# Reshaping a minibinder for a LuxR family regulator

The starting design is an 87-residue minibinder that rests its first and third helices against a LuxR family transcriptional regulator from Bifidobacterium.

Target sequence: MAIRIGIVDNDPYALKVFRAMIERMAPDFEVVWTTNLGAVAISRCLSPAKRPDVLVTDMSMGDVPGTEVCRAIRAKTPEVGLVGVTSYALASFRDEAARCGAQALVGKTDLDGLALAIRGAAQGLPTNPVEGGGAQPFVDAETAHLSLEDAAFVRRGALSAKERDTLRWYAEGLTTKEVAERLGVGAVTVSTYERRALAKLGARSRAHAISICVKRHEI

Starting binder: DDDDDDDEDEARVARLFQQLLEWAEVLEEKPSREVLEDILEDVEEIIEELEEEIESGGSSKYLRKVLKIYKIFAQMLKNEIEEEDDD

The binder covers a hydrophobic patch around the target's Tyr13, Val17 and Met21, and reaches a neighboring loop at Lys108 and Thr109. All structures and binding effects described here come from computation, not from experiment.

## 1. Leu27Asn

The binder's Leu27, in helix 1, rests against the target's Tyr13. Is the Leu27Asn mutant predicted to bind worse than the starting design? Yes, far worse. It has no reliable placement on the target, perhaps because a polar amide is a poor substitute for leucine against an aromatic ring.

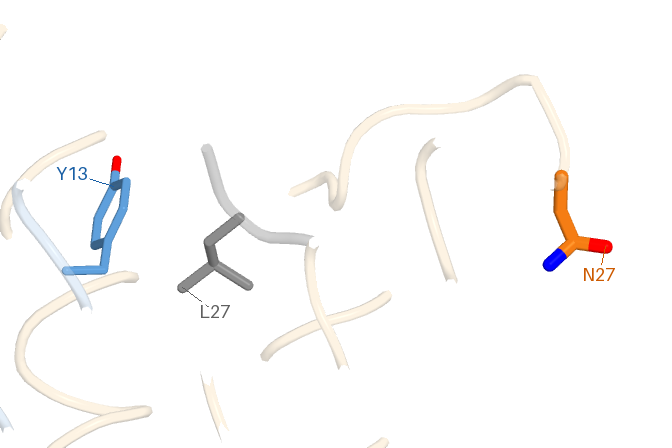
Leu27Asn overlaid on the earlier pose, with the old side chain gray, the new one orange and the target's Tyr13 blue. Dashes in these pictures mark polar contacts in a single prediction; the discussion ignores those that don't recur across predictions.

## 2. Leu27Ile

Does Leu27Ile, which offers the target's Tyr13 an isomer of leucine, impair predicted binding? Yes, binding is impaired, and the pose is again uncertain. Isoleucine branches closer to the backbone, so shape seems to matter alongside hydrophobicity.

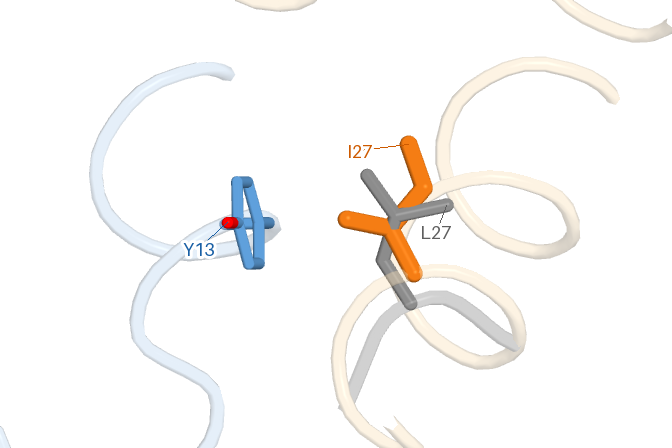
Leu27Ile beside the target's Tyr13.

## 3. Leu21Phe

Leu21, also in binder helix 1, touches the target's Lys108. Does Leu21Phe strengthen modelled binding? Yes, and this mutant becomes the current lead.

The ring keeps Lys108 and adds the target's Ala14, Val17, Phe18, Met21 and Thr109. It probably fills the space between helix and loop better, outweighing contacts lost by the binder's Phe17 and Gln18.

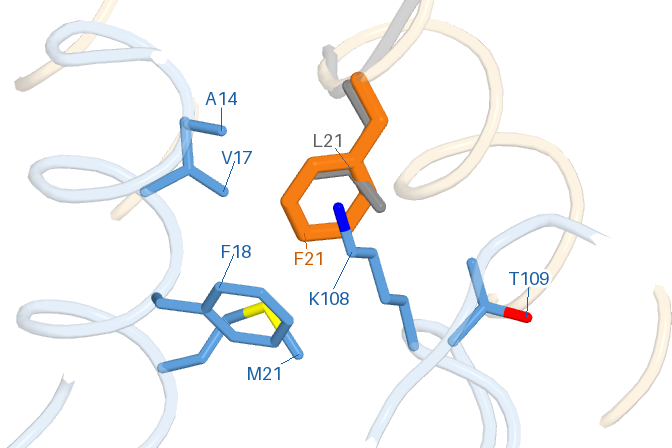
Leu21Phe among the target's Ala14, Val17, Phe18, Met21, Lys108 and Thr109.

## 4. Leu27Asp and Lys61Arg

In the current lead, Leu27 meets the target's Tyr13, and loop residue Lys61 forms a salt bridge with the target's Asp112. Do Leu27Asp and Lys61Arg sacrifice predicted binding strength? Yes, a great deal. No dependable pose emerges. A charge replacing leucine is the likelier culprit, given the earlier Leu27 mutants, but neither mutation is tested alone.

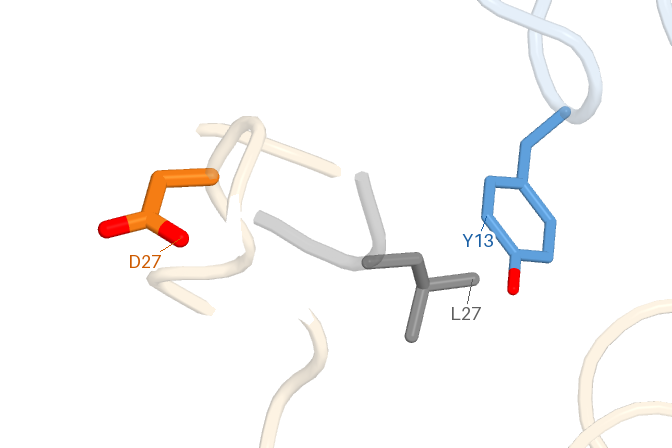
Leu27Asp overlaid on the earlier pose, by the target's Tyr13.

## 5. Glu10Lys and Ala14Glu

On binder helix 1, Glu10 has no steady partner and Ala14 only grazes the target's Thr109. Is the mutant with Glu10Lys and Ala14Glu expected to bind worse than the current lead? No, it does better, and both mutations are kept.

Lys10 now forms a salt bridge with the target's Asp112, while the binder's Lys61 loses its own. Glu14 lies against Thr109, though near the target's acidic Asp110, and the binder's Glu80 gains contact with the target's Tyr13. Either mutation could account for the gain.

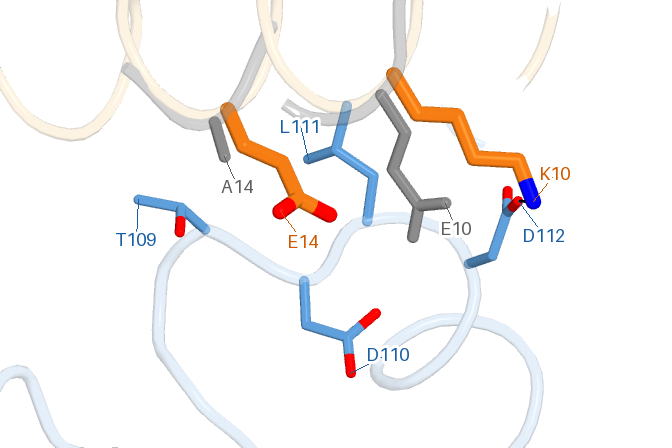
Glu10Lys and Ala14Glu along the target's Thr109, Asp110, Leu111 and Asp112.

## 6. Lys68Arg and Phe73Met

On binder helix 3, Lys68 brushes the target's Arg24 and Phe73 sits against its Val17. Do Lys68Arg and Phe73Met impair computed binding? Yes, they do. Arg68 puts positive charge near Arg24, and Met73 hardly reaches Val17, so repulsion, looser packing or both may be responsible.

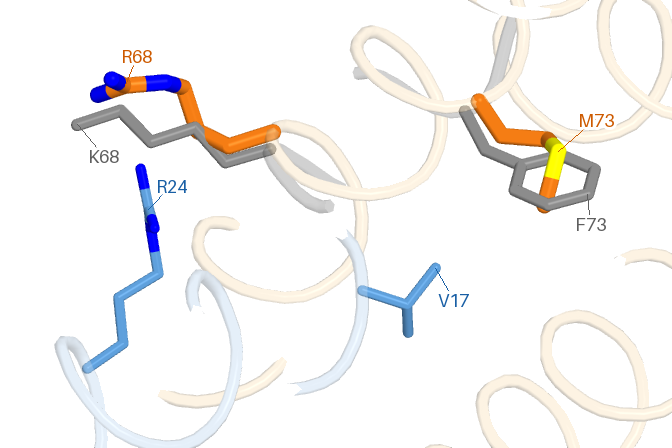
Lys68Arg and Phe73Met with the target's Val17 and Arg24.

## 7. Phe17Leu

The binder's Phe17, in helix 1, contacts the target's Met21, Thr109 and Leu111. Does Phe17Leu strengthen predicted binding? Yes, and it joins the current lead. Leucine touches the same residues, so the contacts do not explain the gain. A smaller side chain may simply fit better beside the binder's Phe21.

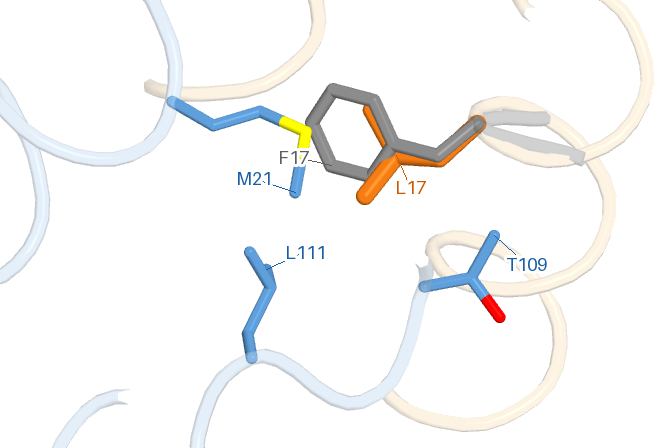
Phe17Leu against the target's Met21, Thr109 and Leu111.

## 8. Glu28Arg

Glu28, in binder helix 1, lies against the target's Asp11, pairing like charges. Does Glu28Arg sacrifice modelled binding strength? No, strength stays about the same, and the lead is unchanged. Arginine touches Asp11 without forming a salt bridge, suggesting that charge counts for little here.

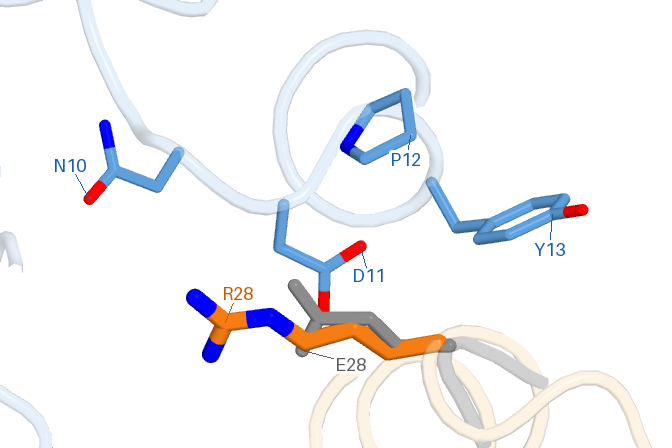
Glu28Arg near the target's Asn10, Asp11, Pro12 and Tyr13.

## 9. Ala24Val

The binder's Ala24, in helix 1, nestles against the target's Tyr13 and Ala14. Is the Ala24Val mutant predicted to bind worse than the current lead? Yes, much worse.

Valine keeps those neighbors, but the binder's Glu14, Leu20 and Phe21 lose touch with the target's Thr109, Val17 and Ala14, respectively. Its branched bulk likely wedges the helix away.

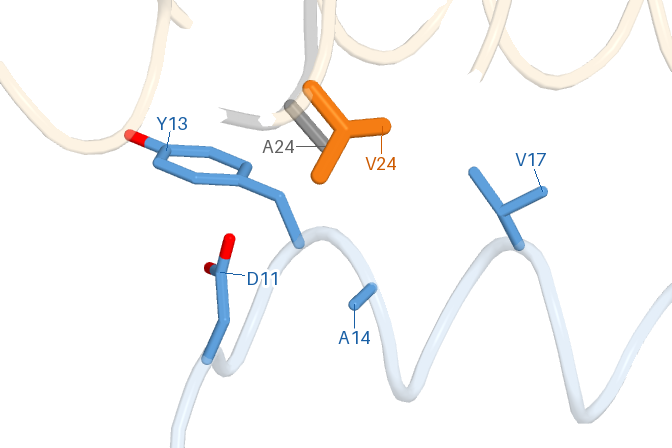
Ala24Val facing the target's Asp11, Tyr13, Ala14 and Val17.

## 10. Ala24Ser and Lys65Leu

Binder Ala24 faces the target's Tyr13 and Ala14, while Lys65, in binder helix 3, touches the target's Arg24 and hydrogen-bonds to its backbone. Do Ala24Ser and Lys65Leu impair predicted binding? No, it is left about level, and the pair is not adopted.

Serine retains alanine's contacts. Leu65 still touches Arg24 but trades the hydrogen bond for contact with the target's Met25, and the binder's Leu20 leaves the target's Val17. These shifts may offset each other.

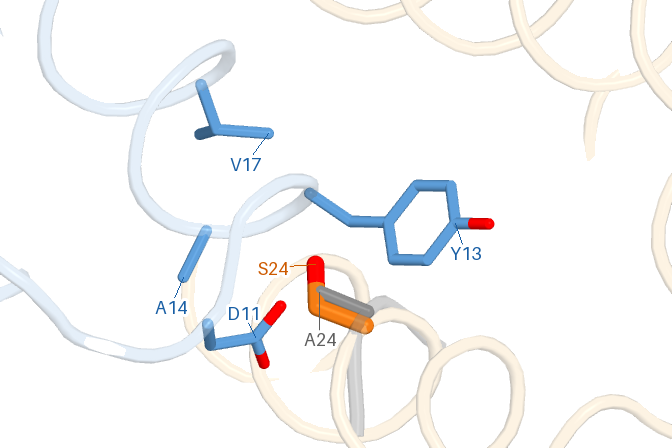
Ala24Ser with the target's Asp11, Tyr13, Ala14 and Val17.

## 11. Ala24Val and Leu27Ile

The binder's Ala24 and Leu27 both touch the target's Tyr13. Does combining Ala24Val with Leu27Ile strengthen computed binding? No, it gets far weaker, with no trustworthy pose. Each mutation was unfavorable alone, and apparently neither makes room for the other.

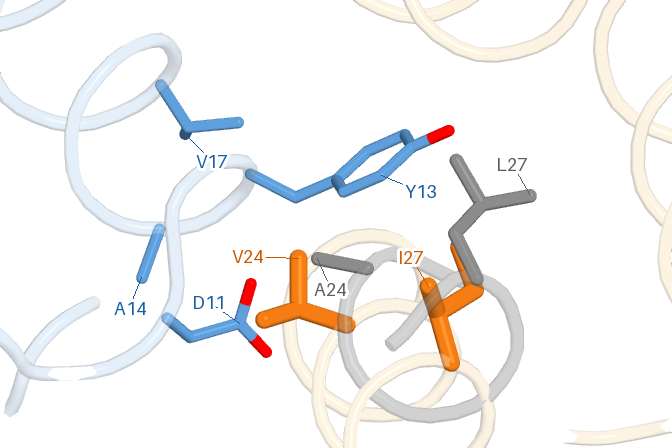
Ala24Val and Leu27Ile by the target's Asp11, Tyr13, Ala14 and Val17.

## 12. Phe21Gly and Phe73Val

The binder's Phe21 spans the target's helix and loop, and its Phe73 covers the target's Val17. Do Phe21Gly and Phe73Val sacrifice predicted binding strength? Yes, heavily. The binder can no longer be placed with confidence. Removing both rings probably hollows out the interface, and glycine may also loosen helix 1.

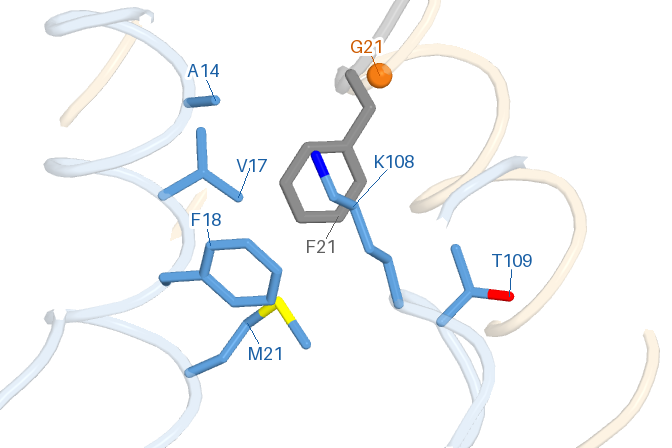
Phe21Gly overlaid on the earlier pose, among the target's Ala14, Val17, Phe18, Met21, Lys108 and Thr109.

## 13. Lys65Leu and Ile69Val

On binder helix 3, Lys65 hydrogen-bonds to the backbone of the target's Arg24, and Ile69 meets the target's Ala20 and Met21. Is the mutant with Lys65Leu and Ile69Val expected to bind worse? No, it is better, and becomes the current lead.

Leu65 lies across the target's Met21, Arg24 and Met25, while Val69 keeps isoleucine's partners. The binder's Lys61 regains its salt bridge to the target's Asp112, and its Lys68 settles against Arg24. Leucine plausibly suits the methionines, with valine allowing a closer fit, but the credit belongs to the pair.

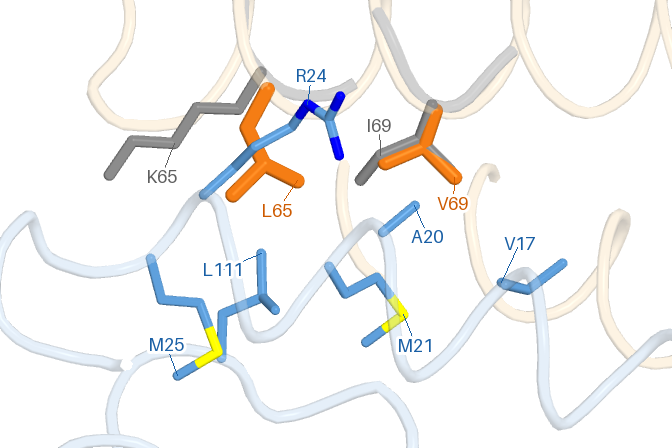
Lys65Leu and Ile69Val near the target's Ala20, Met21, Arg24 and Met25.

## 14. Ala24Ser

Does Ala24Ser alone, where alanine meets the target's Tyr13 and Ala14, impair modelled binding? No, binding is essentially intact, though the lead keeps alanine. Serine holds the same contacts and seems small enough for a space that valine crowds.

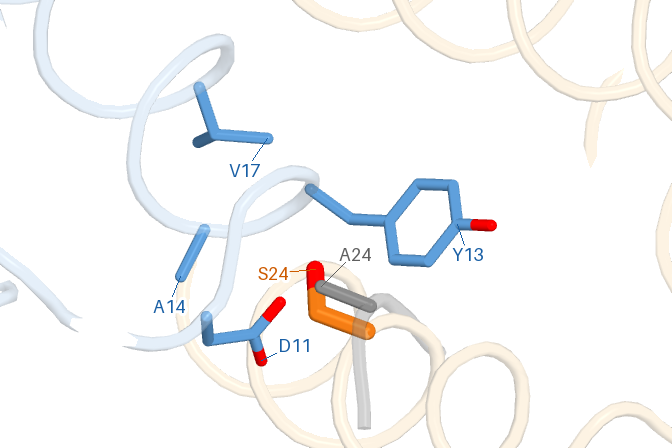
Ala24Ser beside the target's Asp11, Tyr13, Ala14 and Val17.

## 15. Glu28Ala

The binder's Glu28 still abuts the target's Asp11. Does Glu28Ala strengthen predicted binding? No, it stays about the same, and glutamate remains. Alanine only skims the target's Asp11 and Tyr13, so neither the former contact nor the like charge appears important.

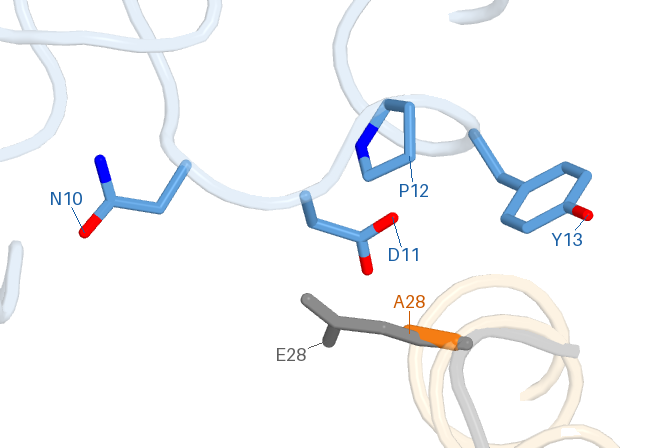
Glu28Ala near the target's Asn10, Asp11, Pro12 and Tyr13.

## 16. Ser32Thr and Lys68Gly

The binder's Ser32 sits in a loop without lasting target contact, while its Lys68 leans on the target's Arg24. Do Ser32Thr and Lys68Gly sacrifice computed binding strength? No, strength is roughly preserved, and the lead stands.

Thr32 stays unengaged, Gly68 scarcely meets Arg24, and the binder's Leu65 shifts from the target's Met21 to Leu111. The lysine's contact looks dispensable.

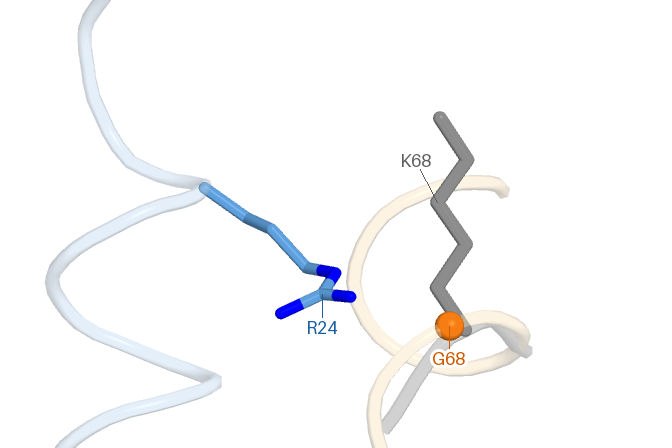
Lys68Gly opposite the target's Arg24.

## 17. Lys30Tyr and Met76Trp

Lys30, in a binder loop, grazes the target's Tyr13, while Met76, in binder helix 3, contacts the target's Tyr13 and Lys16. Is the mutant with Lys30Tyr and Met76Trp predicted to bind worse than the current lead? Yes, far worse.

Tyr30 finds no steady partner, and Trp76 keeps Lys16 but loses Tyr13. The binder's Glu25 gains a backbone hydrogen bond with the target's Asp11, but binder residues Lys61, Leu65 and Lys68 all lose contacts. The bulky tryptophan may displace helix 3, although its effect is not isolated.

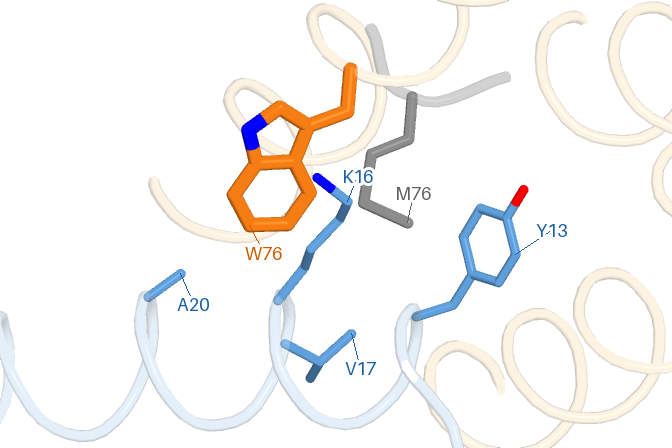
Met76Trp with the target's Tyr13, Lys16, Val17 and Ala20.

## What this target wants

The best design is mutant 13, which carries Glu10Lys, Ala14Glu, Phe17Leu, Leu21Phe, Lys65Leu and Ile69Val. It is predicted to bind far better than the start, with a confidently modelled interface.

Final binder: DDDDDDDEDKARVERLLQQLFEWAEVLEEKPSREVLEDILEDVEEIIEELEEEIESGGSSKYLRLVLKVYKIFAQMLKNEIEEEDDD

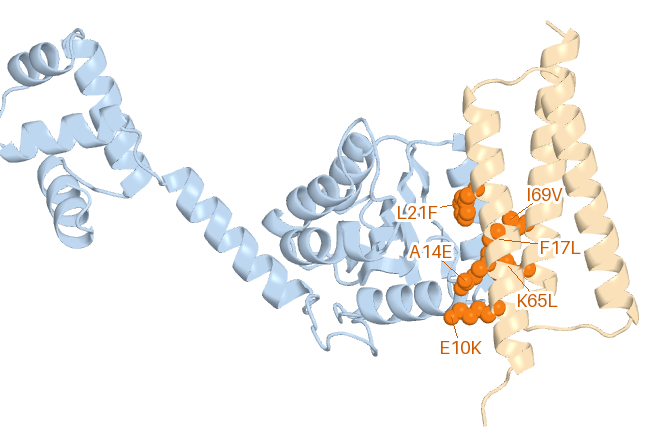
The final complex, with the target pale blue, the binder pale orange and the side chains that differ from the start as orange spheres.

The predictions favor a closely fitted hydrophobic face. On binder helix 1, that means an aromatic ring at 21 bridging the target's helix and loop, leucine at 17 beside it, a small alanine or serine at 24, and leucine at 27 against the target's Tyr13. On helix 3, they favor Leu65 and Val69 together over the target's Met21, with Phe73 and Met76 retained.

At the rim, the improved designs offer the target's Asp112 a lysine, from binder position 10 or 61, while charge at binder position 28 makes little predicted difference. The predictions disfavor valine at 24 and polar or beta-branched replacements at 27. On the weaker evidence of paired mutations, they also discourage removing the rings at 21 and 73 or putting tryptophan at 76.